# Substitutions in a minibinder against ribosomal protein bS6

The target was the small ribosomal subunit protein bS6 from Bacillota.

Target sequence: MAEVKHSYETVFIVSMNQGEEGIAALVTKFKDLIAAHGTVESVDEWGKRRLAYPIAKQAEGYYTLINFQSNPEFTAELDRIYKITDGILRSLIIKKDERKLKPQKAEEKAPAAEAAQASEEAPEAAE

Starting binder sequence: SNYYYYFNEEQREAIERAIEIVDNFMEILSRSTLERALRVLKRYARYSSVIRRYYRKLKRYLQ

Structure prediction before any mutation:
């Protein structure tokens, strides 16, 4: 079966407590991991930036953006590795779209959410 | 916020991803990614003031 490859952007925030060498090691780790499973298109180190809210009592983090191509199965593995790697405060993997990609599975309206809220909100009228 | 109890898992993941984009990655990610996040926030903004606030912030950024 032909292998399907897609373009992705991934962004991750490394804790400043890793220190300069630890930050470089983590950036290199993920660059090499992605290169082993796909094609790295670009690596943009945005560096130290203020967080929108403190994470692990830190006000800043080291931001890196990587654009790459890979099969979709690798993105699940990349996400798992981010989540078990000490020093990664936040991460995202986004499928890039030169045309709008829409969720295609049971794209439910939000009926369960409305039903749950409605049932929670309307009990007092029962007298 | 309490919206976790009103959406199925797929909806929650999409909303949380969009919020994270606005909170931490708005200046870094591609415009097409930001526009997709905006549509998610728009879809659910009527159900939560928190989601509506993120929708307005991202919409203003993209204008």
């Amino acid at each position: 079966m032909a292998e399907v490859k897609h373009s992705y952007e991934t962004v991750f925030i490394v804790s400043m407590n890793q220190g300069e060498e630890g930050i470089a090691a983590l950036v290199t780790k993920f660059k090499d991991l992605i290169a082993a499973h796909g094609t790295v298109e670009s690596v943009d180190e945005w560096g130290k930036r203020r967080l929108a809210y403190p994470i692990a009592k830190q006000a800043e983090g080291y931001y890196t953006l990587i654009n790459f191509q890979s099969n979709p199965e690798f993105t699940a593995e990349l996400d798992r590795i981010y989540k078990i790697t000490d020093g990664i405060l936040r991460s995202l993997i986004i499928k890039k779209d030169e045309r709008k990609l829409k969720p295609q599975k049971a794209e439910e309206k939000a009926p369960a959410a409305e039903a749950a809220q409605a049932s929670e909100e309307a009990p007092e009228a029962a007298e | 916020s309490n919206y976790y109890y009103y959406f199925n898992e797929e909806q929650r993941e999409a909303i949380e991803r969009a919020i994270e984009i606005v909170d931490n990655f708005m200046e870094i990610l591609s415009r097409s990614t930001l526009e997709r996040a905006l549509r998610v926030l728009k879809r659910y903004a009527r159900y939560s003031s928190v989601i509506r606030r993120y929708y307005r912030k991202l919409k203003r950024y993209l204008q």

Binding was never measured, and all structures and outcomes here are computed predictions.

Mutant 1. After E16D, the binder was predicted to bind about as well as the starting design, which remained the reference. Neither acid at this first-helix position made steady contact with the target. As the binder moved a little, its N24 met target Y53 and its R36 met target D97, while its E20 lost a salt bridge to target R90.

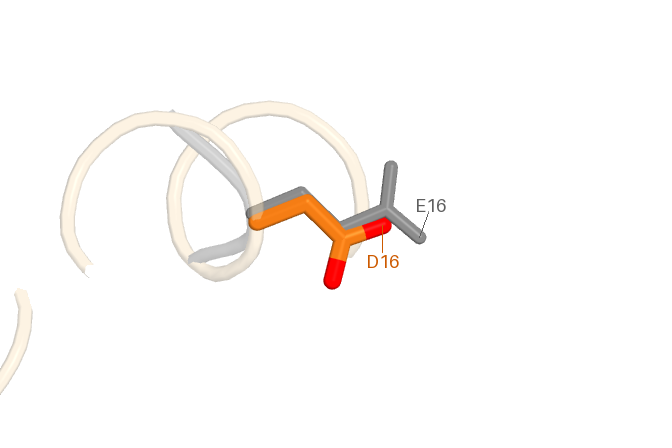
E16D with no target residue in range, showing the old side chain in gray and the new in orange, with blue reserved for target residues. Dashes in these pictures mark polar contacts in a single prediction; the text goes by what most predictions agree on, which may be fewer bonds.

Mutant 2. Carrying E35Q, the binder was expected to attach with roughly equal firmness, and the reference stood. Position 35, in the second helix, had no lasting target contact as either acid or amide, so its charge probably mattered little.

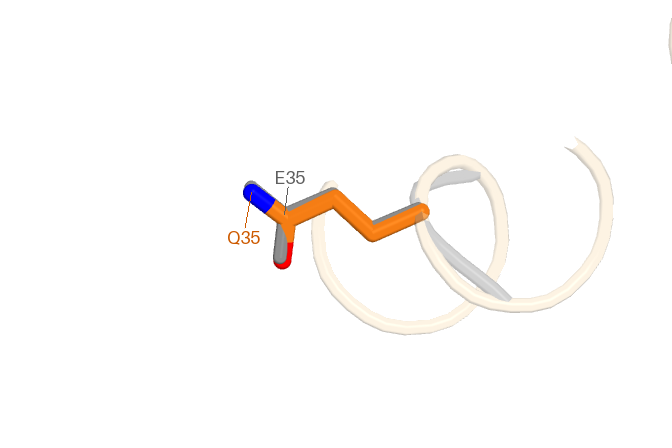
E35Q, with no target residue near enough to draw.

Mutant 3. E27Q+R36H seemed to diminish predicted affinity and was dropped. Binder E27, in the loop after the first helix, had formed a salt bridge with target R49, and binder R36, in the second helix, had hydrogen-bonded to the backbone of target K95. Glutamine lacks the charge and histidine the reach of the residues they replaced. The mutant could not be placed reliably, and either substitution may have been responsible.

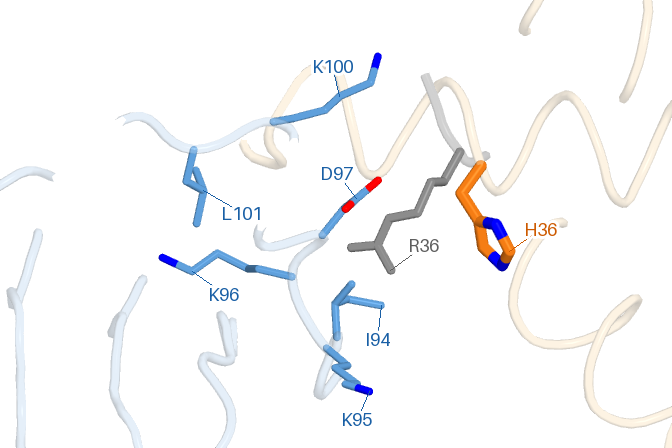
R36H beside target I94, K95, K96, D97, K100 and L101.

Mutant 4. After E27I alone, the binder was predicted to bind more loosely, and the reference was kept. Again no dependable binding position emerged. Isoleucine cannot pair with target R49, and since glutamine had also removed the charge, an acid at position 27 appeared to matter.

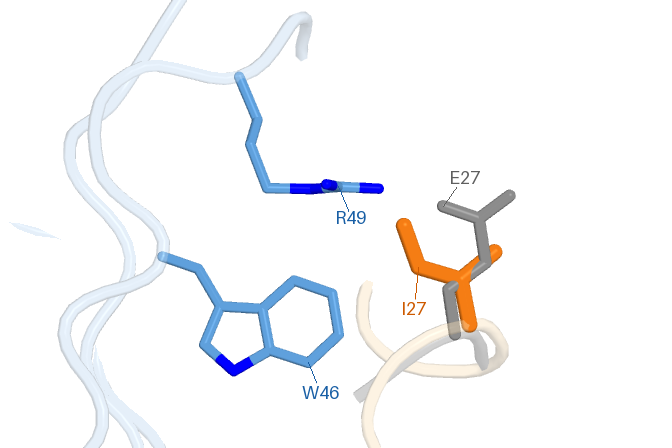
E27I laid onto the earlier pose, near target W46 and R49.

Mutant 5. Carrying Y6W+R17K+F25L, the binder was expected to attach less firmly, so none of these was retained. Position 6 had no steady contact before or after, and position 17 moved from target I94 to L92. In the binder's loop, F25 had rested against target V11, I13, Y63 and L92, whereas leucine reached only V11 and Y63. Binder I28 also lost target V11, although L29 gained target I94. Poorer filling of this hydrophobic patch was a plausible cause, but F25L was not tested alone.

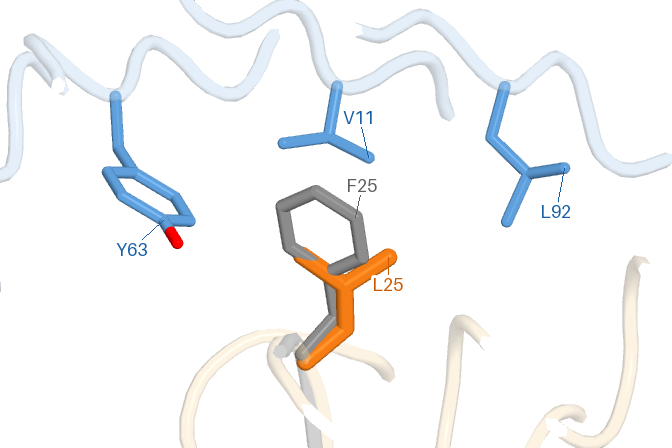
F25L with target V11, Y63 and L92.

Mutant 6. R17L+D23L seemed to enhance predicted affinity, and this mutant became the reference. Both substitutions put leucine in place of a charged residue in the first helix. R17 had lain against target I94, and L17 lay against L92. D23 had touched target Y53, and L23 touched both A52 and Y53. The backbone of binder N24 also gained a hydrogen bond to target Y63. Leucine probably suited these largely nonpolar partners better, though the two contributions could not be separated.

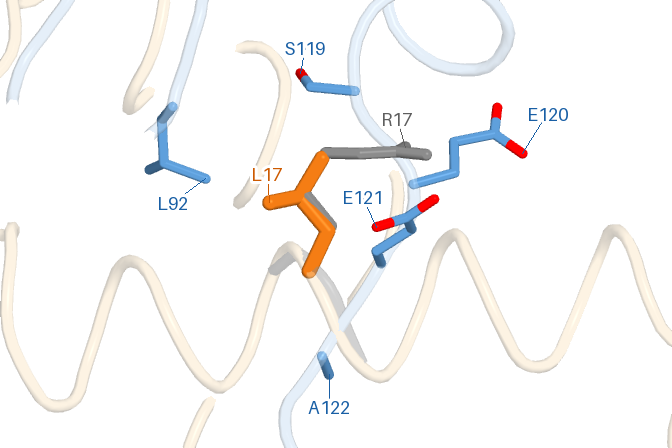
R17L near target L92 and residues S119 to A122.

Mutant 7. After L29H, the binder was predicted to bind far more loosely, and the substitution was discarded. In the reference, loop residue L29 sat against target E9, V11 and I94, all on strands. The histidine mutant had no trustworthy placement, which suggested that a polar ring fitted badly where an aliphatic side chain had been.

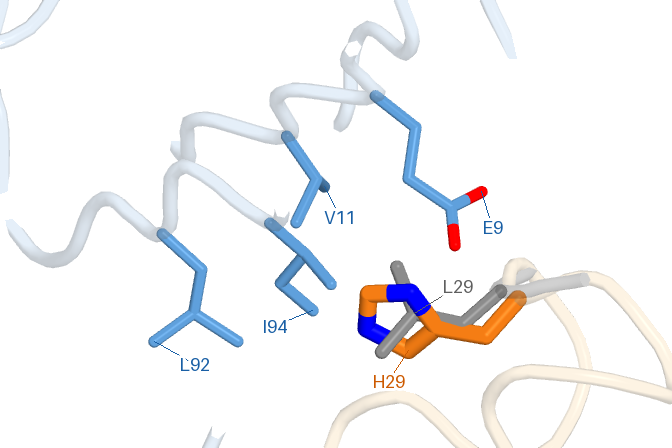
L29H laid onto the earlier pose, among target E9, V11, L92 and I94.

Mutant 8. Carrying A14E+L17E+L23Y, the binder was expected to attach less firmly, and the reference held. Position 14 stayed clear of the target, and Y23 kept leucine's partners, target A52 and Y53. E17 exchanged target L92 for I94, bringing an acid against a hydrophobic residue. Hydrogen bonds also disappeared between binder E20 and target Y53, and between binder N24 and both target A52 and Y63. Either the new charge or the bulkier tyrosine might have unsettled the helix's fit.

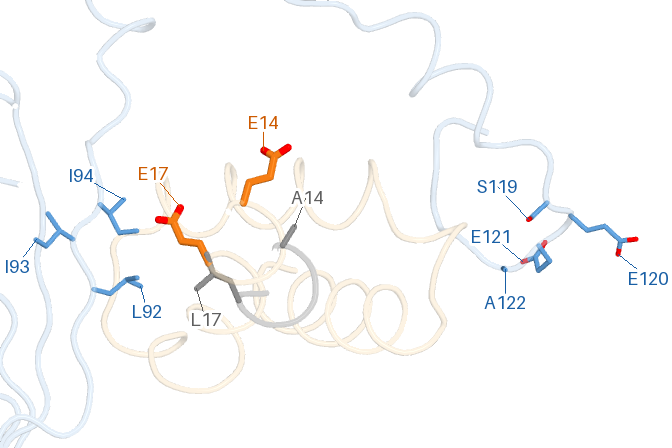
L17E and A14E, with target L92, I93, I94 and S119 to A122.

Mutant 9. E16F+L17E seemed to diminish predicted affinity sharply and was not kept. F16 found no steady target partner. E17 again moved from target L92 to I94, and the bond from the binder's N24 backbone to target Y63 was again lost. The repetition pointed to the acid at position 17, although the accompanying phenylalanine could have added to the loss.

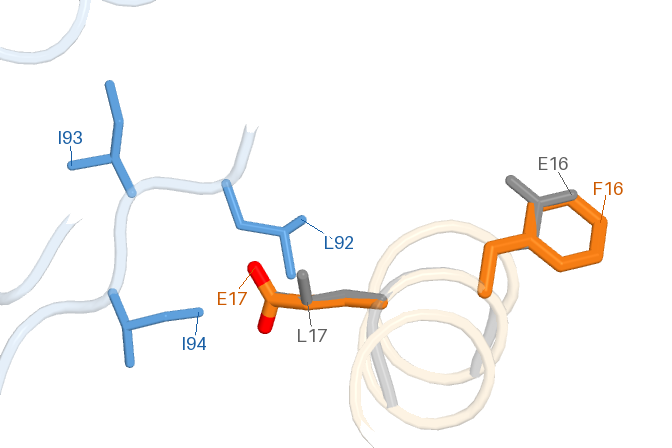
L17E and E16F, with target L92, I93 and I94.

Mutant 10. After Y47W, the binder was predicted to bind tighter, and this became the reference. Neither aromatic residue at this second-helix position contacted the target steadily. The binder's placement changed somewhat, but the contacts did not explain the gain.

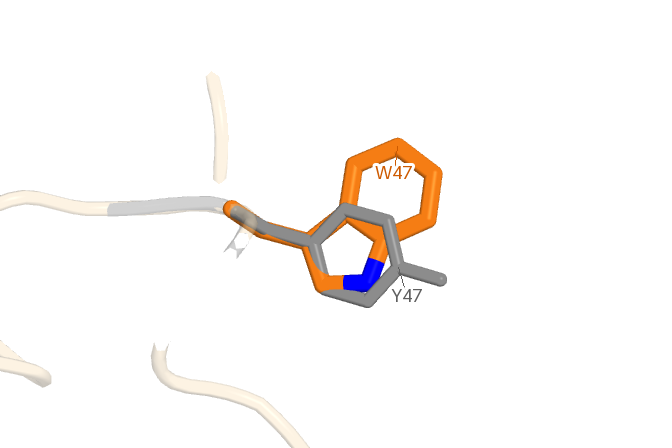
Y47W, with no target residue close enough to show.

Mutant 11. Carrying E10Y+F25L, the binder was expected to attach much less firmly, and both substitutions were dropped. Position 10, in the first helix, had no regular contact in either form. As in mutant 5, L25 kept target V11 and Y63 but gave up I13 and L92. The binder's N24 backbone also lost its bond to target Y63. Seeing the same gap with a different companion substitution strengthened the inference that this patch needed phenylalanine's broad ring.

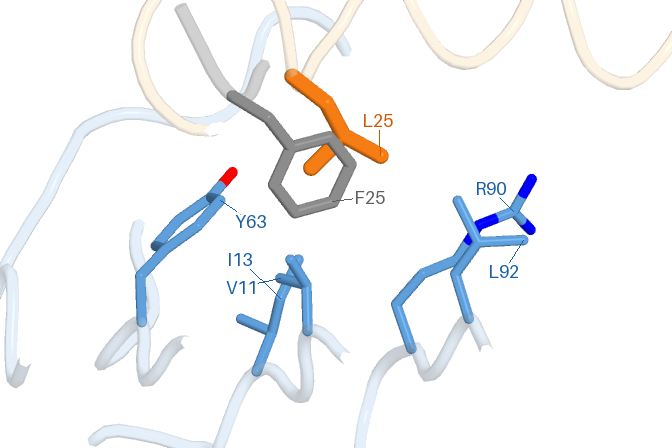
F25L surrounded by target V11, I13, Y63, R90 and L92.

Mutant 12. Q11E seemed to leave predicted affinity essentially intact, so the reference did not change. Position 11, in the first helix, made no steady contact either way. Binder L17 picked up target L101, K102 and P103, while binder T33 lost target I94, with no clear net effect.

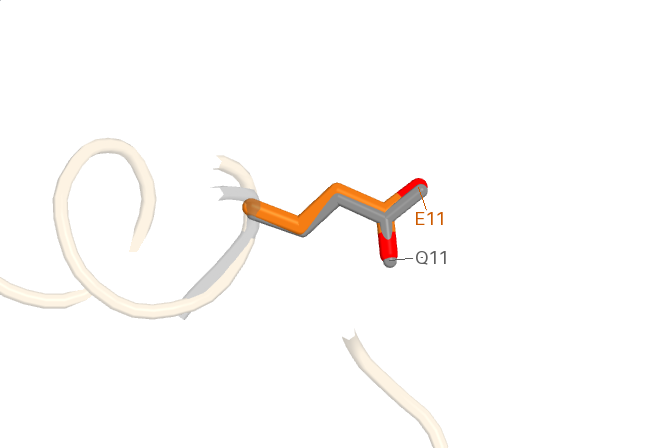
Q11E, with no target residue within drawing range.

Mutant 13. After E20P+L29F, the binder was predicted to bind far more loosely, and the pair was rejected. Binder E20 had hydrogen-bonded to and leaned on target Y53 while forming a salt bridge with target R90. Proline offers neither polar interaction and tends to disrupt a helix. Phenylalanine may also have been too bulky for the site L29 occupied at target E9, V11 and I94. With the complex too uncertain to interpret, neither explanation could be singled out.

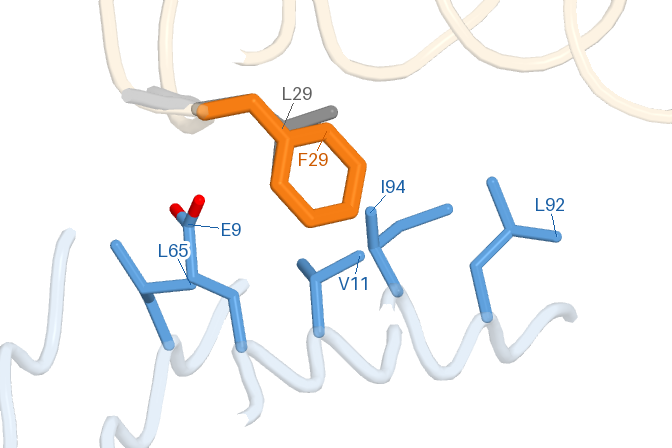
L29F with target E9, V11, L65, L92 and I94.

Mutant 14. Carrying E16D+N24F+K59E, the binder was expected to attach more firmly, and all three substitutions passed into the new reference. At the end of the first helix, N24 had hydrogen-bonded to the backbone of target A52. F24 instead spread against the target loop residues L51, A52, Y53 and I55, while keeping its backbone bond to target Y63. Binder E10 and E13 gained salt bridges to target K100 and K105, respectively, and L17 gained target I94. Binder E20 lost its hydrogen bond to target Y53, and L23 lost contact with that residue. Positions 16 and 59 made no steady contact, and E16D had earlier been neutral, so the new hydrophobic packing was the likeliest cause, though N24F was never isolated.

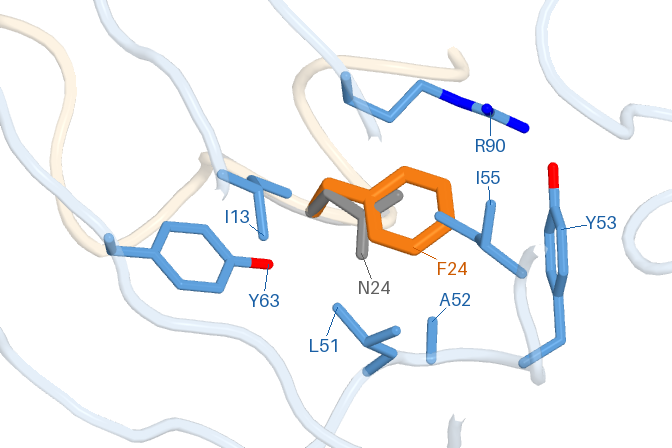
N24F with target L51, A52, Y53, I55 and Y63 among its neighbors.

Mutant 15. L17R+S49A seemed to diminish predicted affinity, and the reference was retained. L17 by now nestled between target strand residues L92 and I94 and loop residues L101, K102 and P103. Arginine only grazed L92, I93 and I94. The salt bridges to target K100 and K105 vanished, as did binder I21's contact with target L101, although F24 gained target I13. In the third helix, S49A removed only a faint contact with target A125. Leucine at 17 thus appeared to help hold the target's lysine-rich loop against the binder.

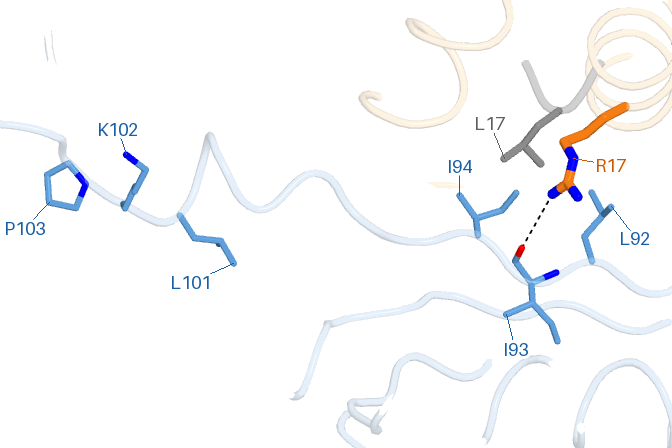
L17R with target L92, I93, I94, L101, K102 and P103.

Mutant 16. After L23M+R53F, the binder was predicted to bind more loosely, and neither substitution was adopted. L23 had touched target A52, whereas M23 touched Y53. Binder position 53, in the third helix, went from no steady contact to brushing target Y53. Binder F24 lost target A52 while I28 regained target V11. A poorer fit around A52 may have outweighed the gains, but the cause remained open.

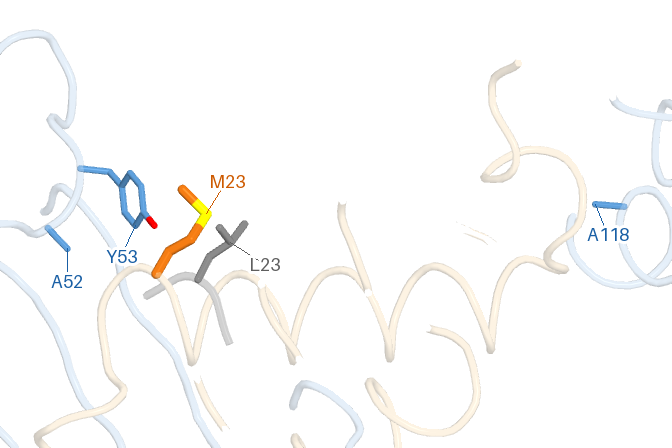
L23M near target A52, Y53 and A118.

Mutant 17. Carrying S30A, the binder was expected to attach less firmly, so serine stayed. Loop residue S30 had hydrogen-bonded to target E9 through both backbone and side chain. Alanine kept only the backbone bond, and the binder adopted a different placement. As the sole substitution, this suggested that the hydroxyl helped fix the loop on the target.

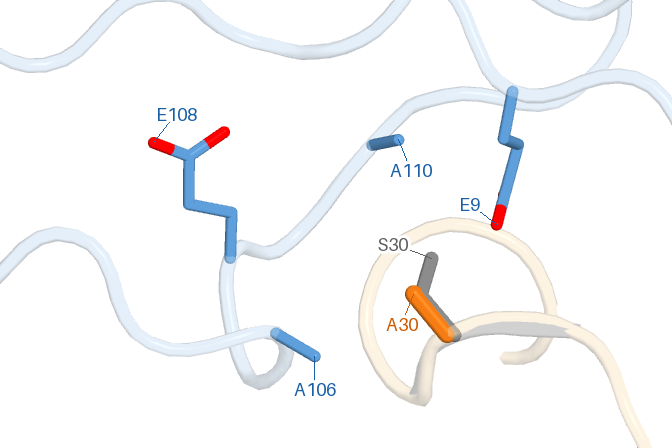
S30A with target E9, A106, E108 and A110.

Mutant 18. F24Y+F25M+A37M seemed to diminish predicted affinity greatly and was set aside. Y24 kept target L51, I55 and the backbone bond to Y63, but lost A52 and Y53. M25 kept target V11, I13 and L92 but lost Y63. In the second helix, M37 lacked even alanine's slight contact with target L101. Binder L23 regained target Y53, but L17 lost target L101, and the salt bridges to target K100 and K105 broke. Disturbing both phenylalanines was probably costly, though no single substitution could be blamed.

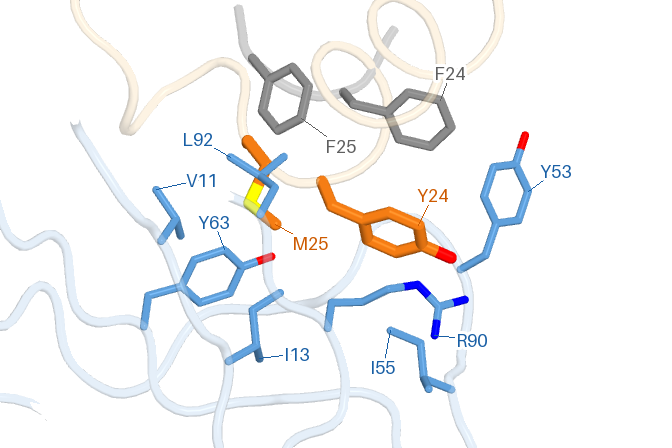
F24Y and F25M with target V11, I13, Y53, I55, Y63, R90 and L92.

Mutant 19. After E9Q+F24V, the binder was predicted to bind far more loosely, and the reference stood. Binder E9, in the first helix, had formed a salt bridge with target K109, and glutamine made no steady contact. V24 kept the backbone bond to target Y63 but touched only Y53 in the loop that phenylalanine had covered. Binder E13 lost target K105 and L23 lost target A52, while I28 gained target V11. Both the missing charge and the smaller side chain could have contributed.

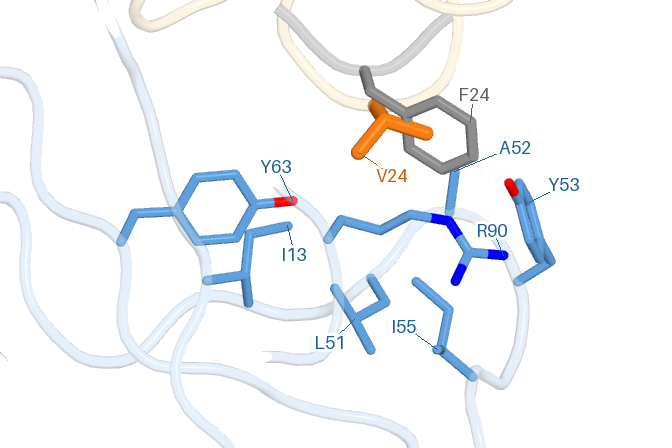
F24V with target L51, A52, Y53, I55 and Y63 among the residues shown.

The best design was mutant 14, which carried E16D+R17L+D23L+N24F+Y47W+K59E relative to the start. Its predicted binding was far better than the starting design's, and its interface was modelled with confidence.

Final binder sequence: SNYYYYFNEEQREAIDLAIEIVLFFMEILSRSTLERALRVLKRYARWSSVIRRYYRKLERYLQ

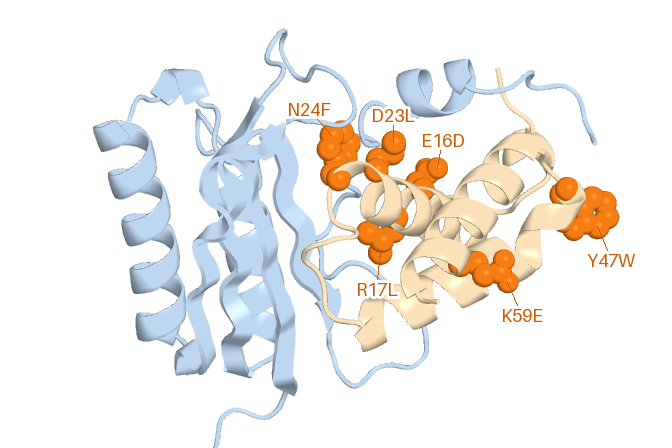
The final complex, with the target in pale blue, the binder in pale orange and side chains that differ from the start as orange spheres.

The predictions favored a hydrophobic center built from the binder's first helix and the following loop. They preferred phenylalanine at 24 against the target's L51 to I55 loop, and phenylalanine at 25 over target V11, I13, Y63 and L92. Leucine was favored at 17 between target L92, I94 and L101 to P103, at 23 beside target A52, and at 29 against target E9 and V11. Binder I28 lay against target W46, Y63 and L65 but was never varied. W47 was also favored, for reasons the contacts did not reveal.

Around this center, the predictions favored keeping polar partners, most clearly an acid at 27 for target R49 and serine at 30 for target E9. With less direct support, they favored acids at binder 9, 10, 13 and 20 for target K109, K100, K105 and R90, respectively, and arginine at 36 for the target backbone from K95 to K100. They disfavored charge at 17, rings at 29, proline at 20, and smaller or more polar replacements for either phenylalanine, although most of this evidence came from combined substitutions.